Mutating an antibody Fv against a bacterial toxin

The target is a bacterial toxin, or possibly one domain of it: MKQIRFNQDKNKKLKLTRGISFDEIAEIIKKVKTTTIEHPNKERYPKQRILLAKIRNHIYAVPFVEEVEYIFLKTIYPSEKYTKKLLKVK

The starting Fv, with each chain numbered sequentially: VH: EVQLVQSGGGLVQPGRSLRLSCTASGFTFSNNRVSWVRQAPGKGLEWVGFIRDKADSYTTEYAASVKGRFTISRDDSKSIAYLQMNSLKTEDTAVYYCTRPYRLPFYWGQGTLVTVSS VL: DVVMTQSPLSLPVTPGEPASISCRSSQSLRFDDYINMLDWYLQKPGQSPQLLIYLASYRYSGVPDRFSGSGSGTDFTLKISRVEAEDVGVYYCMQVDDNGILTFGPGTKVDIK

Folding the sequences together gives this model.
Amino acid sequence: MKQIRFNQDKNKKLKLTRGISFDEIAEIIKKVKTTTIEHPNKERYPKQRILLAKIRNHIYAVPFVEEVEYIFLKTIYPSEKYTKKLLKVK
Amino acid sequence: EVQLVQSGGGLVQPGRSLRLSCTASGFTFSNNRVSWVRQAPGKGLEWVGFIRDKADSYTTEYAASVKGRFTISRDDSKSIAYLQMNSLKTEDTAVYYCTRPYRLPFYWGQGTLVTVSS
Amino acid sequence: DVVMTQSPLSLPVTPGEPASISCRSSQSLRFDDYINMLDWYLQKPGQSPQLLIYLASYRYSGVPDRFSGSGSGTDFTLKISRVEAEDVGVYYCMQVDDNGILTFGPGTKVDIK
Repeated sequence: MKQIRFNQDKNKKLKLTRGISFDEIAEIIKKVKTTTIEHPNKERYPKQRILLAKIRNHIYAVPFVEEVEYIFLKTIYPSEKYTKKLLKVK
Repeated sequence: EVQLVQSGGGLVQPGRSLRLSCTASGFTFSNNRVSWVRQAPGKGLEWVGFIRDKADSYTTEYAASVKGRFTISRDDSKSIAYLQMNSLKTEDTAVYYCTRPYRLPFYWGQGTLVTVSS
Repeated sequence: DVVMTQSPLSLPVTPGEPASISCRSSQSLRFDDYINMLDWYLQKPGQSPQLLIYLASYRYSGVPDRFSGSGSGTDFTLKISRVEAEDVGVYYCMQVDDNGILTFGPGTKVDIK
């Protein structure tokens, strides 16, 4: 498994303001298979793909860049589309 | 069922003190930050302050309008947050809400009216 | 300190018609290319505030599809595609800063005319 990297200051801010963190995502990636999808805007983000991770009955989208030795997580946001599609949450 | 149930409040004279309580149930209280938000009659929402959890050493922050007069505390063993209001002014008259708006799902208490009047 | 403004402050609406509420902040609320740190609340008469939109554009659980949020940086919009009677109340935009401090807009009162 490649090393997982992310911006530490951003991680702290997400945890403090939104109660979600890259640490949680990293633990999920280590323990379970995660779905990866192509970025819907490849023209603007040609190097990014998106991880889909389930946390507390929501699907979170995690844009990332993959390098030779590591993956770099860019951000975390909830995906209404994939929460409805994959979890059938009203 | 998750609930934030508030108690305390009432009519007090200016210069007096009052303590509000916010009791949590249905979620792990001890790892959650709690905010207090107030709403004067016919007015908008105003943040009052918050208290962090144990992992952040229970640190607090306050709005300038209440700093030095209000103190937020918590008792994790009882799942209660407190708002101690000292040196109350007529301008502090409001419905006070406790809330957890920092991670999904967001929860708000039912509100408690505090009236500061002669 | 972040100052939040809303326009209009009062919005009389006809059921079945669209409605639009603007929110502006004195500082950028942009966190990154994907996230703006702005939430929308509805306070119905006699009730506590309820979350409608999270992170500028994400609909909260149970919120009808007629509600949508958009915008970035300092300018944000909440739209109701077809207003219903149950949508009456005061709409607040709200931001959470890097320390967890909340700032609310002044509110937009939506009422049936």

All structures and effects on binding described here come from a structure prediction model, and none from a laboratory test.

1. Binding is evaluated for light-chain L55R, which is predicted to hurt it severely. L55, in CDR-L2, rests against target R18 and P78, and with arginine there the model cannot place the antibody reliably. A longer, positively charged side chain probably both crowds this spot and repels R18.

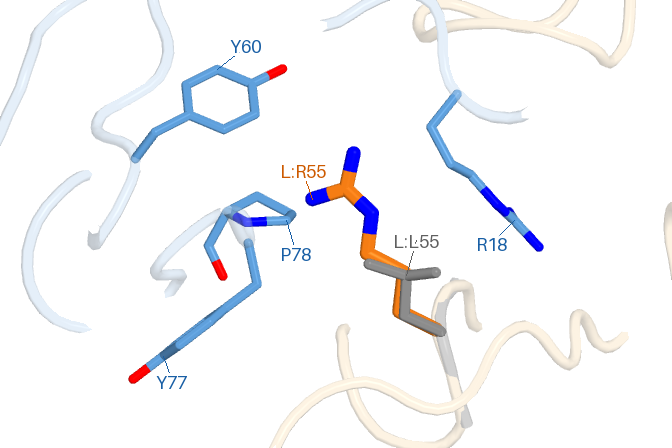
Light-chain L55R laid onto the earlier design's pose near target R18, Y60, Y77 and P78, with the old side chain gray, the new one orange and target residues blue. Only one of the repeated predictions is pictured each time, with dashes for its possible hydrogen bonds; the text counts only contacts that most of the models share.

2. Light-chain D39V against the target: strongly unfavorable in the prediction. D39, in CDR-L1, forms a salt bridge with target R18, whereas valine makes no lasting contact. Light-chain M37 also loses R18, and heavy-chain Y102 loses its backbone hydrogen bond with target G19. The aspartate seems to hold the arginine where the surrounding contacts can form.

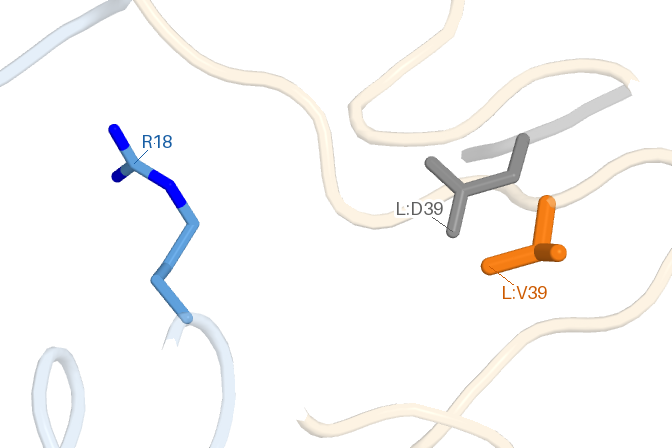
Light-chain D39V with target R18.

3. Seemingly, the light-chain Y34F and I35N variant's predicted affinity is lower than that of the best design so far, still the starting one. In CDR-L1, Y34 hydrogen-bonds to target H39 and Q48 and lies against P63, T75 and Y77. Phenylalanine keeps that packing and also touches H39 and Y45, but has no hydroxyl for the hydrogen bonds. N35 trades isoleucine's contact with target Y77 for hydrogen bonds to T75 and the I76 backbone, and light-chain D33 gains a salt bridge with target R44. The gains apparently fall short of the losses, though either mutation could be responsible.

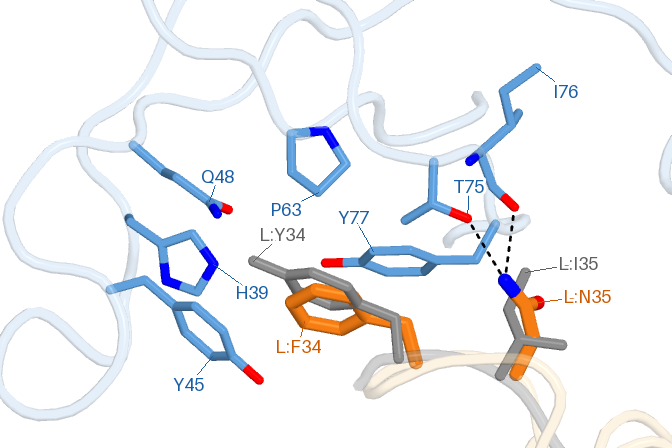
Light-chain Y34F and I35N with target H39, Y45, Q48, P63, T75, I76 and Y77.

4. Binding is evaluated for light-chain L38D with D39W, a pair predicted to weaken it greatly. L38 only grazes target R18, while D39 pairs with its charge. The variant has no dependable bound position. Losing the salt bridge is a likely cause, as with D39V, and an acid one position earlier does not rescue this pair.

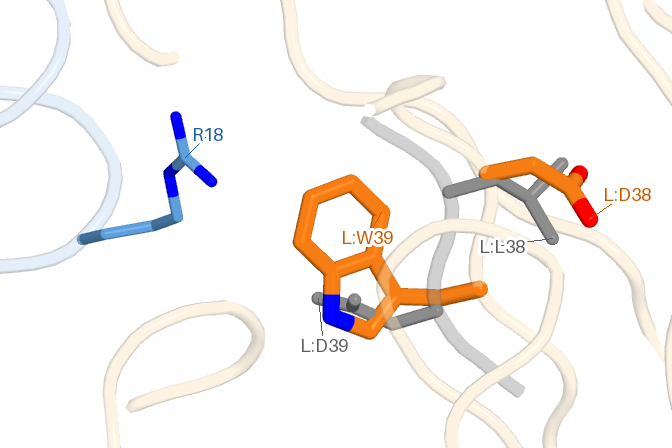
Light-chain L38D and D39W with target R18.

5. Light-chain L55K against the target: predicted to be highly unfavorable. Leucine's contacts with target R18 and P78 give way to an uncertain placement of the whole antibody. Lysine is slimmer than arginine but fares similarly, suggesting that a long, positive side chain is ill suited to the space beside R18.

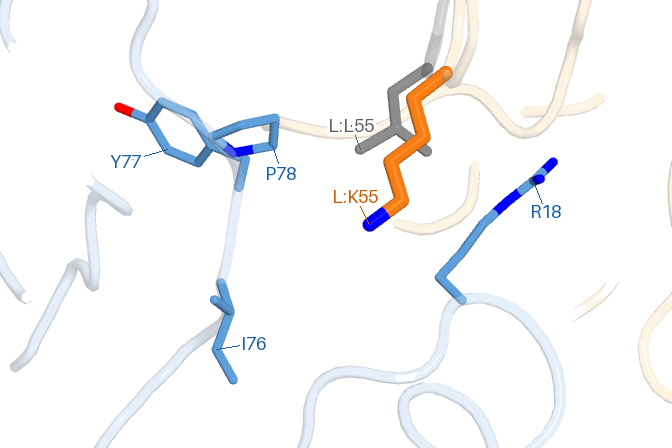
Light-chain L55K with target R18, I76, Y77 and P78.

6. Seemingly, the variant with heavy-chain Y102E and light-chain S61G has higher predicted affinity than the best design so far. Position 102, in CDR-H3, keeps its hydrogen bond with target G19, which joins the backbones and needs no particular side chain. S61, in CDR-L2, brushes target K90, and glycine makes no persistent contact. These contacts do not explain the gain. An added negative charge may suit the lysine-rich toxin, but neither mutation is tested alone. Both are carried forward.

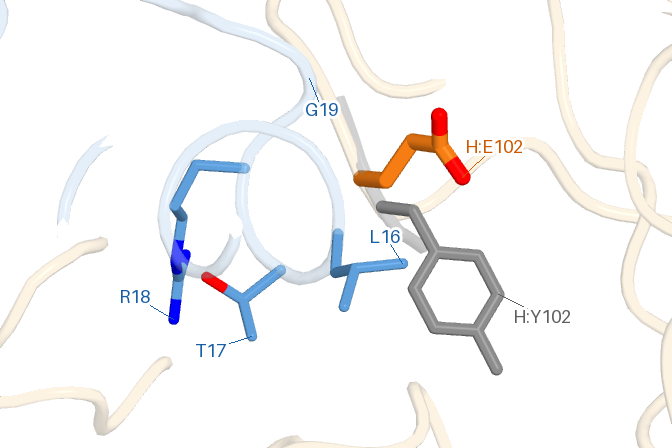
Heavy-chain Y102E with target L16, T17, R18 and G19.

7. Binding is evaluated for light-chain Y34P, which is expected to damage it badly. The model finds no convincing arrangement for the complex. Proline can neither hydrogen-bond to target H39 and Q48 nor supply an aromatic ring against P63, T75 and Y77, and its rigid backbone may also distort CDR-L1.

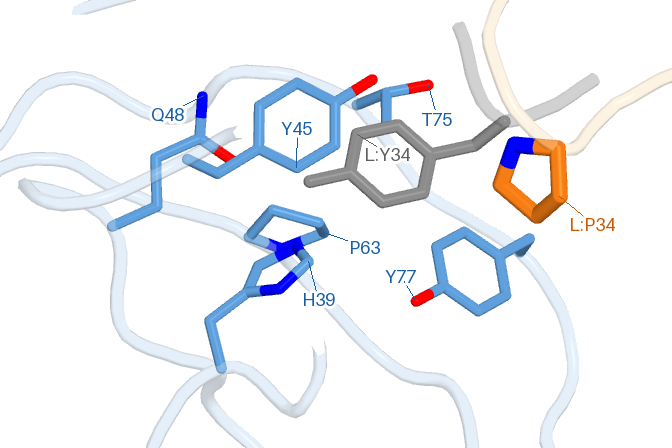
Light-chain Y34P with target H39, Y45, Q48, P63, T75 and Y77.

8. Heavy-chain R103E with light-chain L55W against the target: very unfavorable, as modelled. R103, in CDR-H3, touches target G19 and the like-charged R56, while L55 lies against target R18. The variant cannot be positioned with any certainty. Glutamate should in principle suit R56, so suspicion falls on the bulky tryptophan, at a position where other large residues also fare poorly. The two effects are not separated, however.

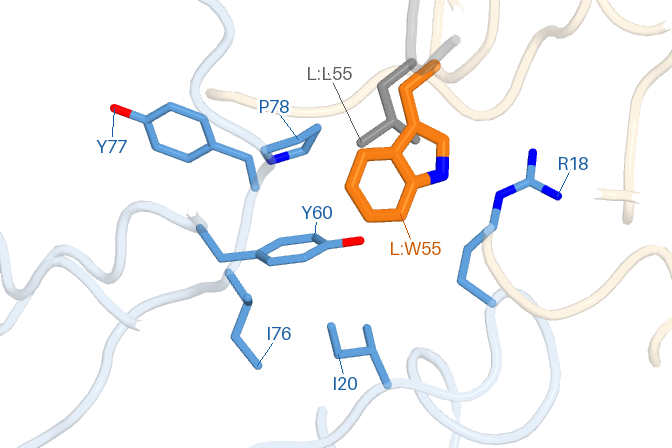
Light-chain L55W with target R18, I20, Y60, I76, Y77 and P78.

9. Seemingly, the variant with heavy-chain R103H and light-chain M37Q exceeds the best design so far in predicted affinity. H103 sits against target R18 and G19 and no longer holds a full positive charge near R56. In CDR-L1, M37 simply leans on target T17 and R18, whereas glutamine, of similar length, hydrogen-bonds to both. Light-chain Y34 also settles against target H39. Less repulsion and a better polar match could each contribute, and both mutations are kept.

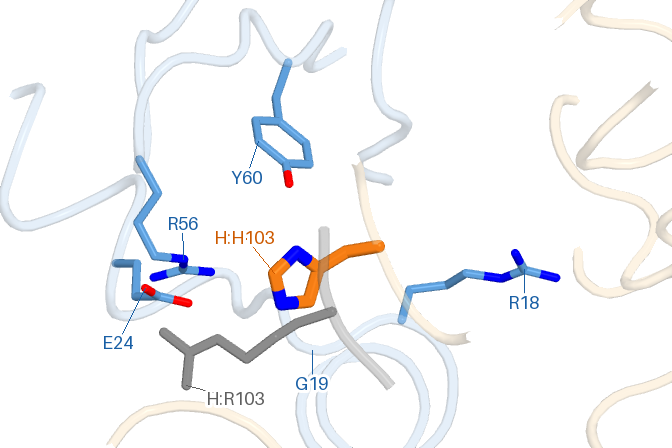
Heavy-chain R103H with target R18, G19, E24, R56 and Y60.

10. Binding is evaluated for heavy-chain E102Y with light-chain Y34W, together predicted to impair it sharply. E102 by now touches target T17, R18 and G19 only lightly, while Y34 retains its hydrogen bonds and packing. The variant's binding mode is unresolved. Since tyrosine at 102 is compatible with the starting complex, W34 is the likelier cause: it is larger and lacks the hydroxyl that reaches target H39 and Q48. Undoing the glutamate may add to the loss.

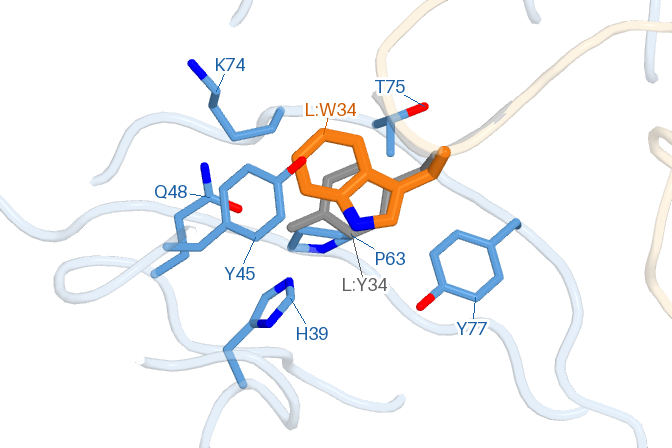
Light-chain Y34W with target H39, Y45, Q48, P63, K74, T75 and Y77.

11. Heavy-chain H103Y against the target: no appreciable predicted effect. Tyrosine lies against target R18 and G19 just as histidine does, so the larger ring appears to fit without adding anything. Histidine stays.

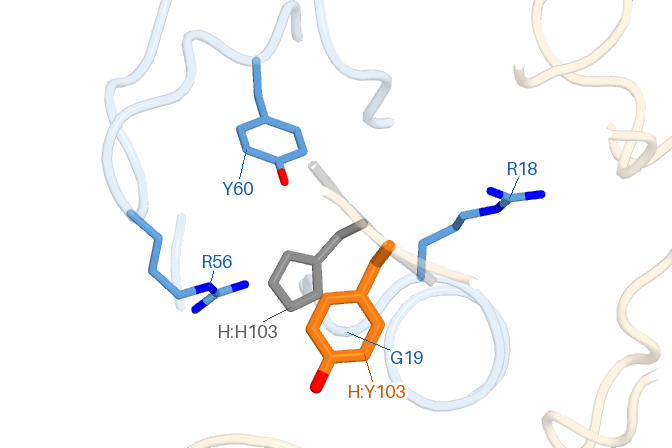
Heavy-chain H103Y with target R18, G19, R56 and Y60.

12. Seemingly, the heavy-chain H103S variant's predicted affinity is about the same as that of the best design so far. Serine only skims target R18 and G19, so close packing here appears to matter little. What histidine, tyrosine and serine share is the lack of a full positive charge near target R56. Histidine is again retained.

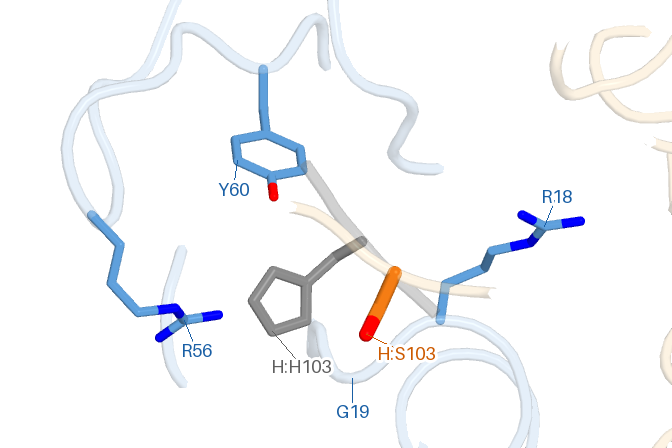
Heavy-chain H103S with target R18, G19, R56 and Y60.

13. Binding is evaluated for light-chain R59Q, which is predicted to help it. R59, in CDR-L2, forms a salt bridge with target E80 in the starting design, but by this stage has only a glancing contact with it, as does glutamine. Elsewhere, heavy-chain D53 in CDR-H2 gains a salt bridge with target K15. The local contacts offer no explanation, although shedding a positive charge may help against a basic target. The mutation is carried forward.

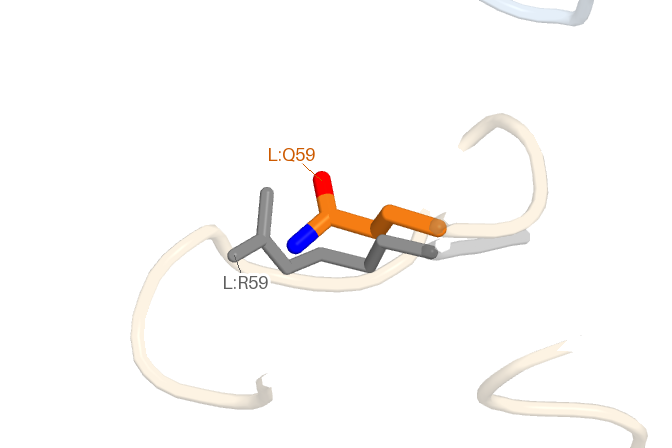
Light-chain R59Q, with no target residue close enough to be drawn.

14. Heavy-chain R33K with light-chain Y34G against the target: predicted to be deeply unfavorable. In CDR-H1, lysine preserves arginine's hydrogen bond to the backbone of target L16. Glycine loses all of tyrosine's contacts, and the antibody shifts on the toxin. Light-chain F31 leaves target K10 and L14 for T17, while light-chain D33 picks up target R18 and T75. The missing tyrosine probably drives the rearrangement, though a cost from K33 cannot be excluded.

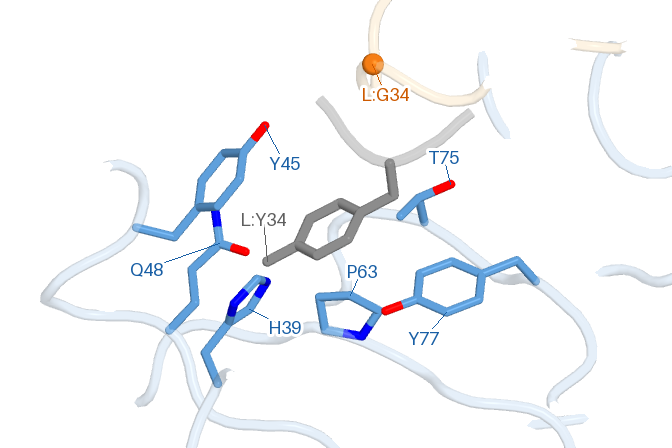
Light-chain Y34G with target H39, Y45, Q48, P63, T75 and Y77.

15. Seemingly, the light-chain D32S and D97L variant's predicted affinity is far below that of the best design so far. D32, in CDR-L1, links two parts of the toxin through a salt bridge with K10 and a hydrogen bond to T75. D97, in CDR-L3, just reaches target T17. With both replaced, the model settles on no trustworthy complex. Serine cannot pair with the charge of K10, which is a plausible cause, but leucine removes another negative charge and may share the blame.

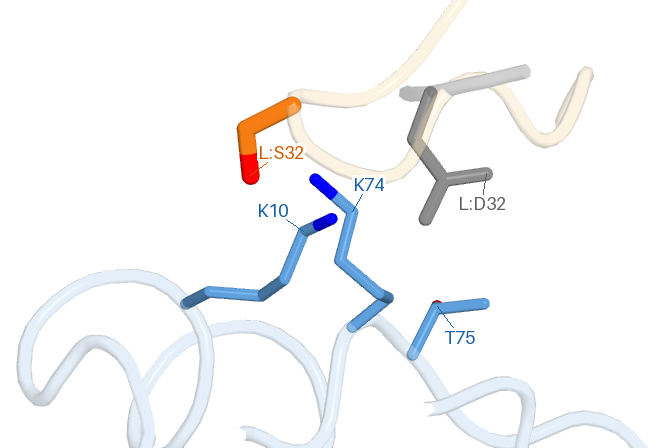
Light-chain D32S laid onto the earlier design's pose near target K10, K74 and T75.

16. Binding is evaluated for light-chain D39G, which is computed to reduce it substantially. The salt bridge with target R18 disappears, and light-chain I35 comes into contact with that arginine. Heavy-chain D53 loses its salt bridge with target K15, and light-chain D33 its hydrogen bond to target Y45. With glycine faring as poorly as valine, the missing carboxylate is a better explanation than crowding.

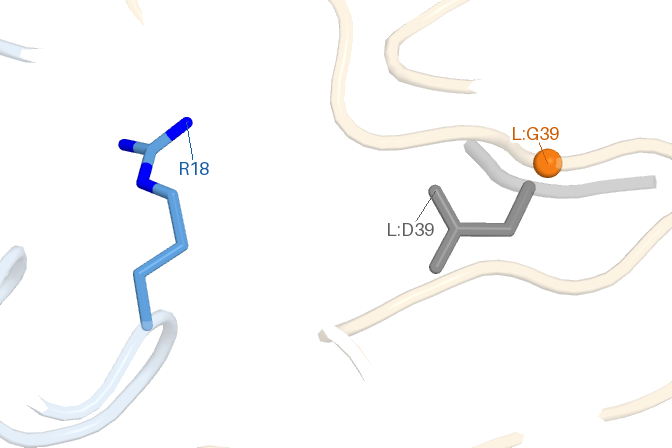
Light-chain D39G with target R18.

17. Light-chain Y54T against the target: markedly unfavorable in the model. Although it is a framework residue, Y54 lies against target P78 and E80 and hydrogen-bonds to the backbone of both. Threonine gives these up and hydrogen-bonds to target R18 instead. Light-chain L55 and Y58 come against P78, with Y58 leaving target Y77. The new contacts apparently cannot replace the reach and broad surface of tyrosine.

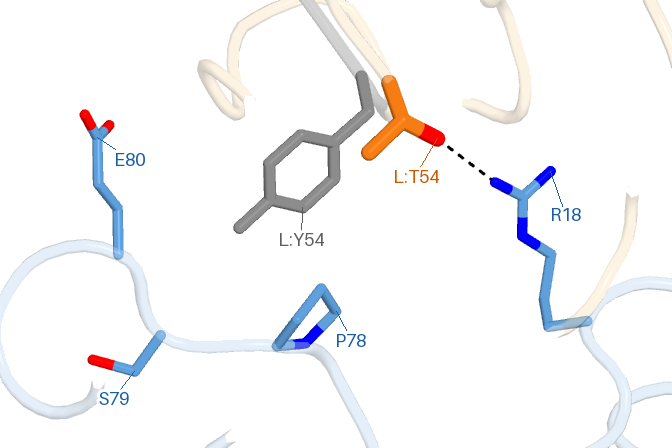
Light-chain Y54T with target R18, P78, S79 and E80.

The best design overall is variant 13, which carries heavy-chain Y102E and R103H and light-chain M37Q, R59Q and S61G. Its complex is modelled with confidence, and its predicted binding is far better than that of the starting design.

Its sequence is: VH: EVQLVQSGGGLVQPGRSLRLSCTASGFTFSNNRVSWVRQAPGKGLEWVGFIRDKADSYTTEYAASVKGRFTISRDDSKSIAYLQMNSLKTEDTAVYYCTRPEHLPFYWGQGTLVTVSS VL: DVVMTQSPLSLPVTPGEPASISCRSSQSLRFDDYINQLDWYLQKPGQSPQLLIYLASYQYGGVPDRFSGSGSGTDFTLKISRVEAEDVGVYYCMQVDDNGILTFGPGTKVDIK

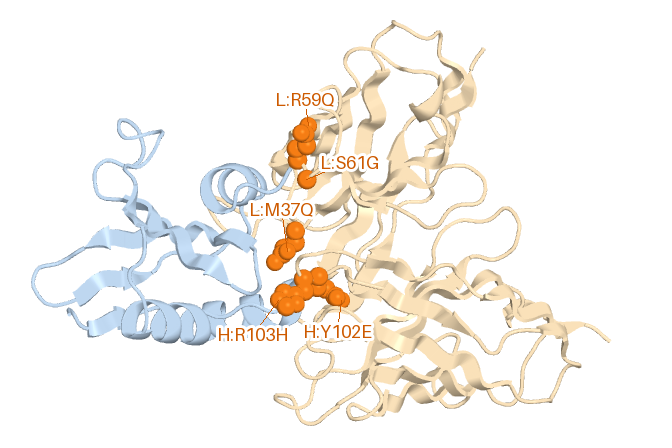
The whole final complex, with the target pale blue, the binder pale orange and the side chains that differ from the start shown as orange spheres.

The predictions favor an interface carried mainly by the light chain. Around target R18, they favor aspartate at light-chain 39 and a compact nonpolar leucine at 55. Glutamine at 37 adds hydrogen bonds to target T17 and R18, though its benefit is not isolated. Light-chain tyrosines supply both ring and hydroxyl: Y34 for the patch around target H39, Q48 and Y77, and Y54 for P78 and E80. Acids meet the toxin's lysines, with light-chain D32 at K10, light-chain D98 at K13 and heavy-chain D53 at K15, although the last two are never varied. Heavy-chain 103 accepts small or aromatic neutral residues, and glutamine is preferred to arginine at light-chain 59.

The predictions argue against removing the acid at light-chain 39, replacing either of those tyrosines, or placing a long, positive side chain at light-chain 55. More broadly, every step that improves predicted binding makes the antibody less positive while leaving these key residues in place.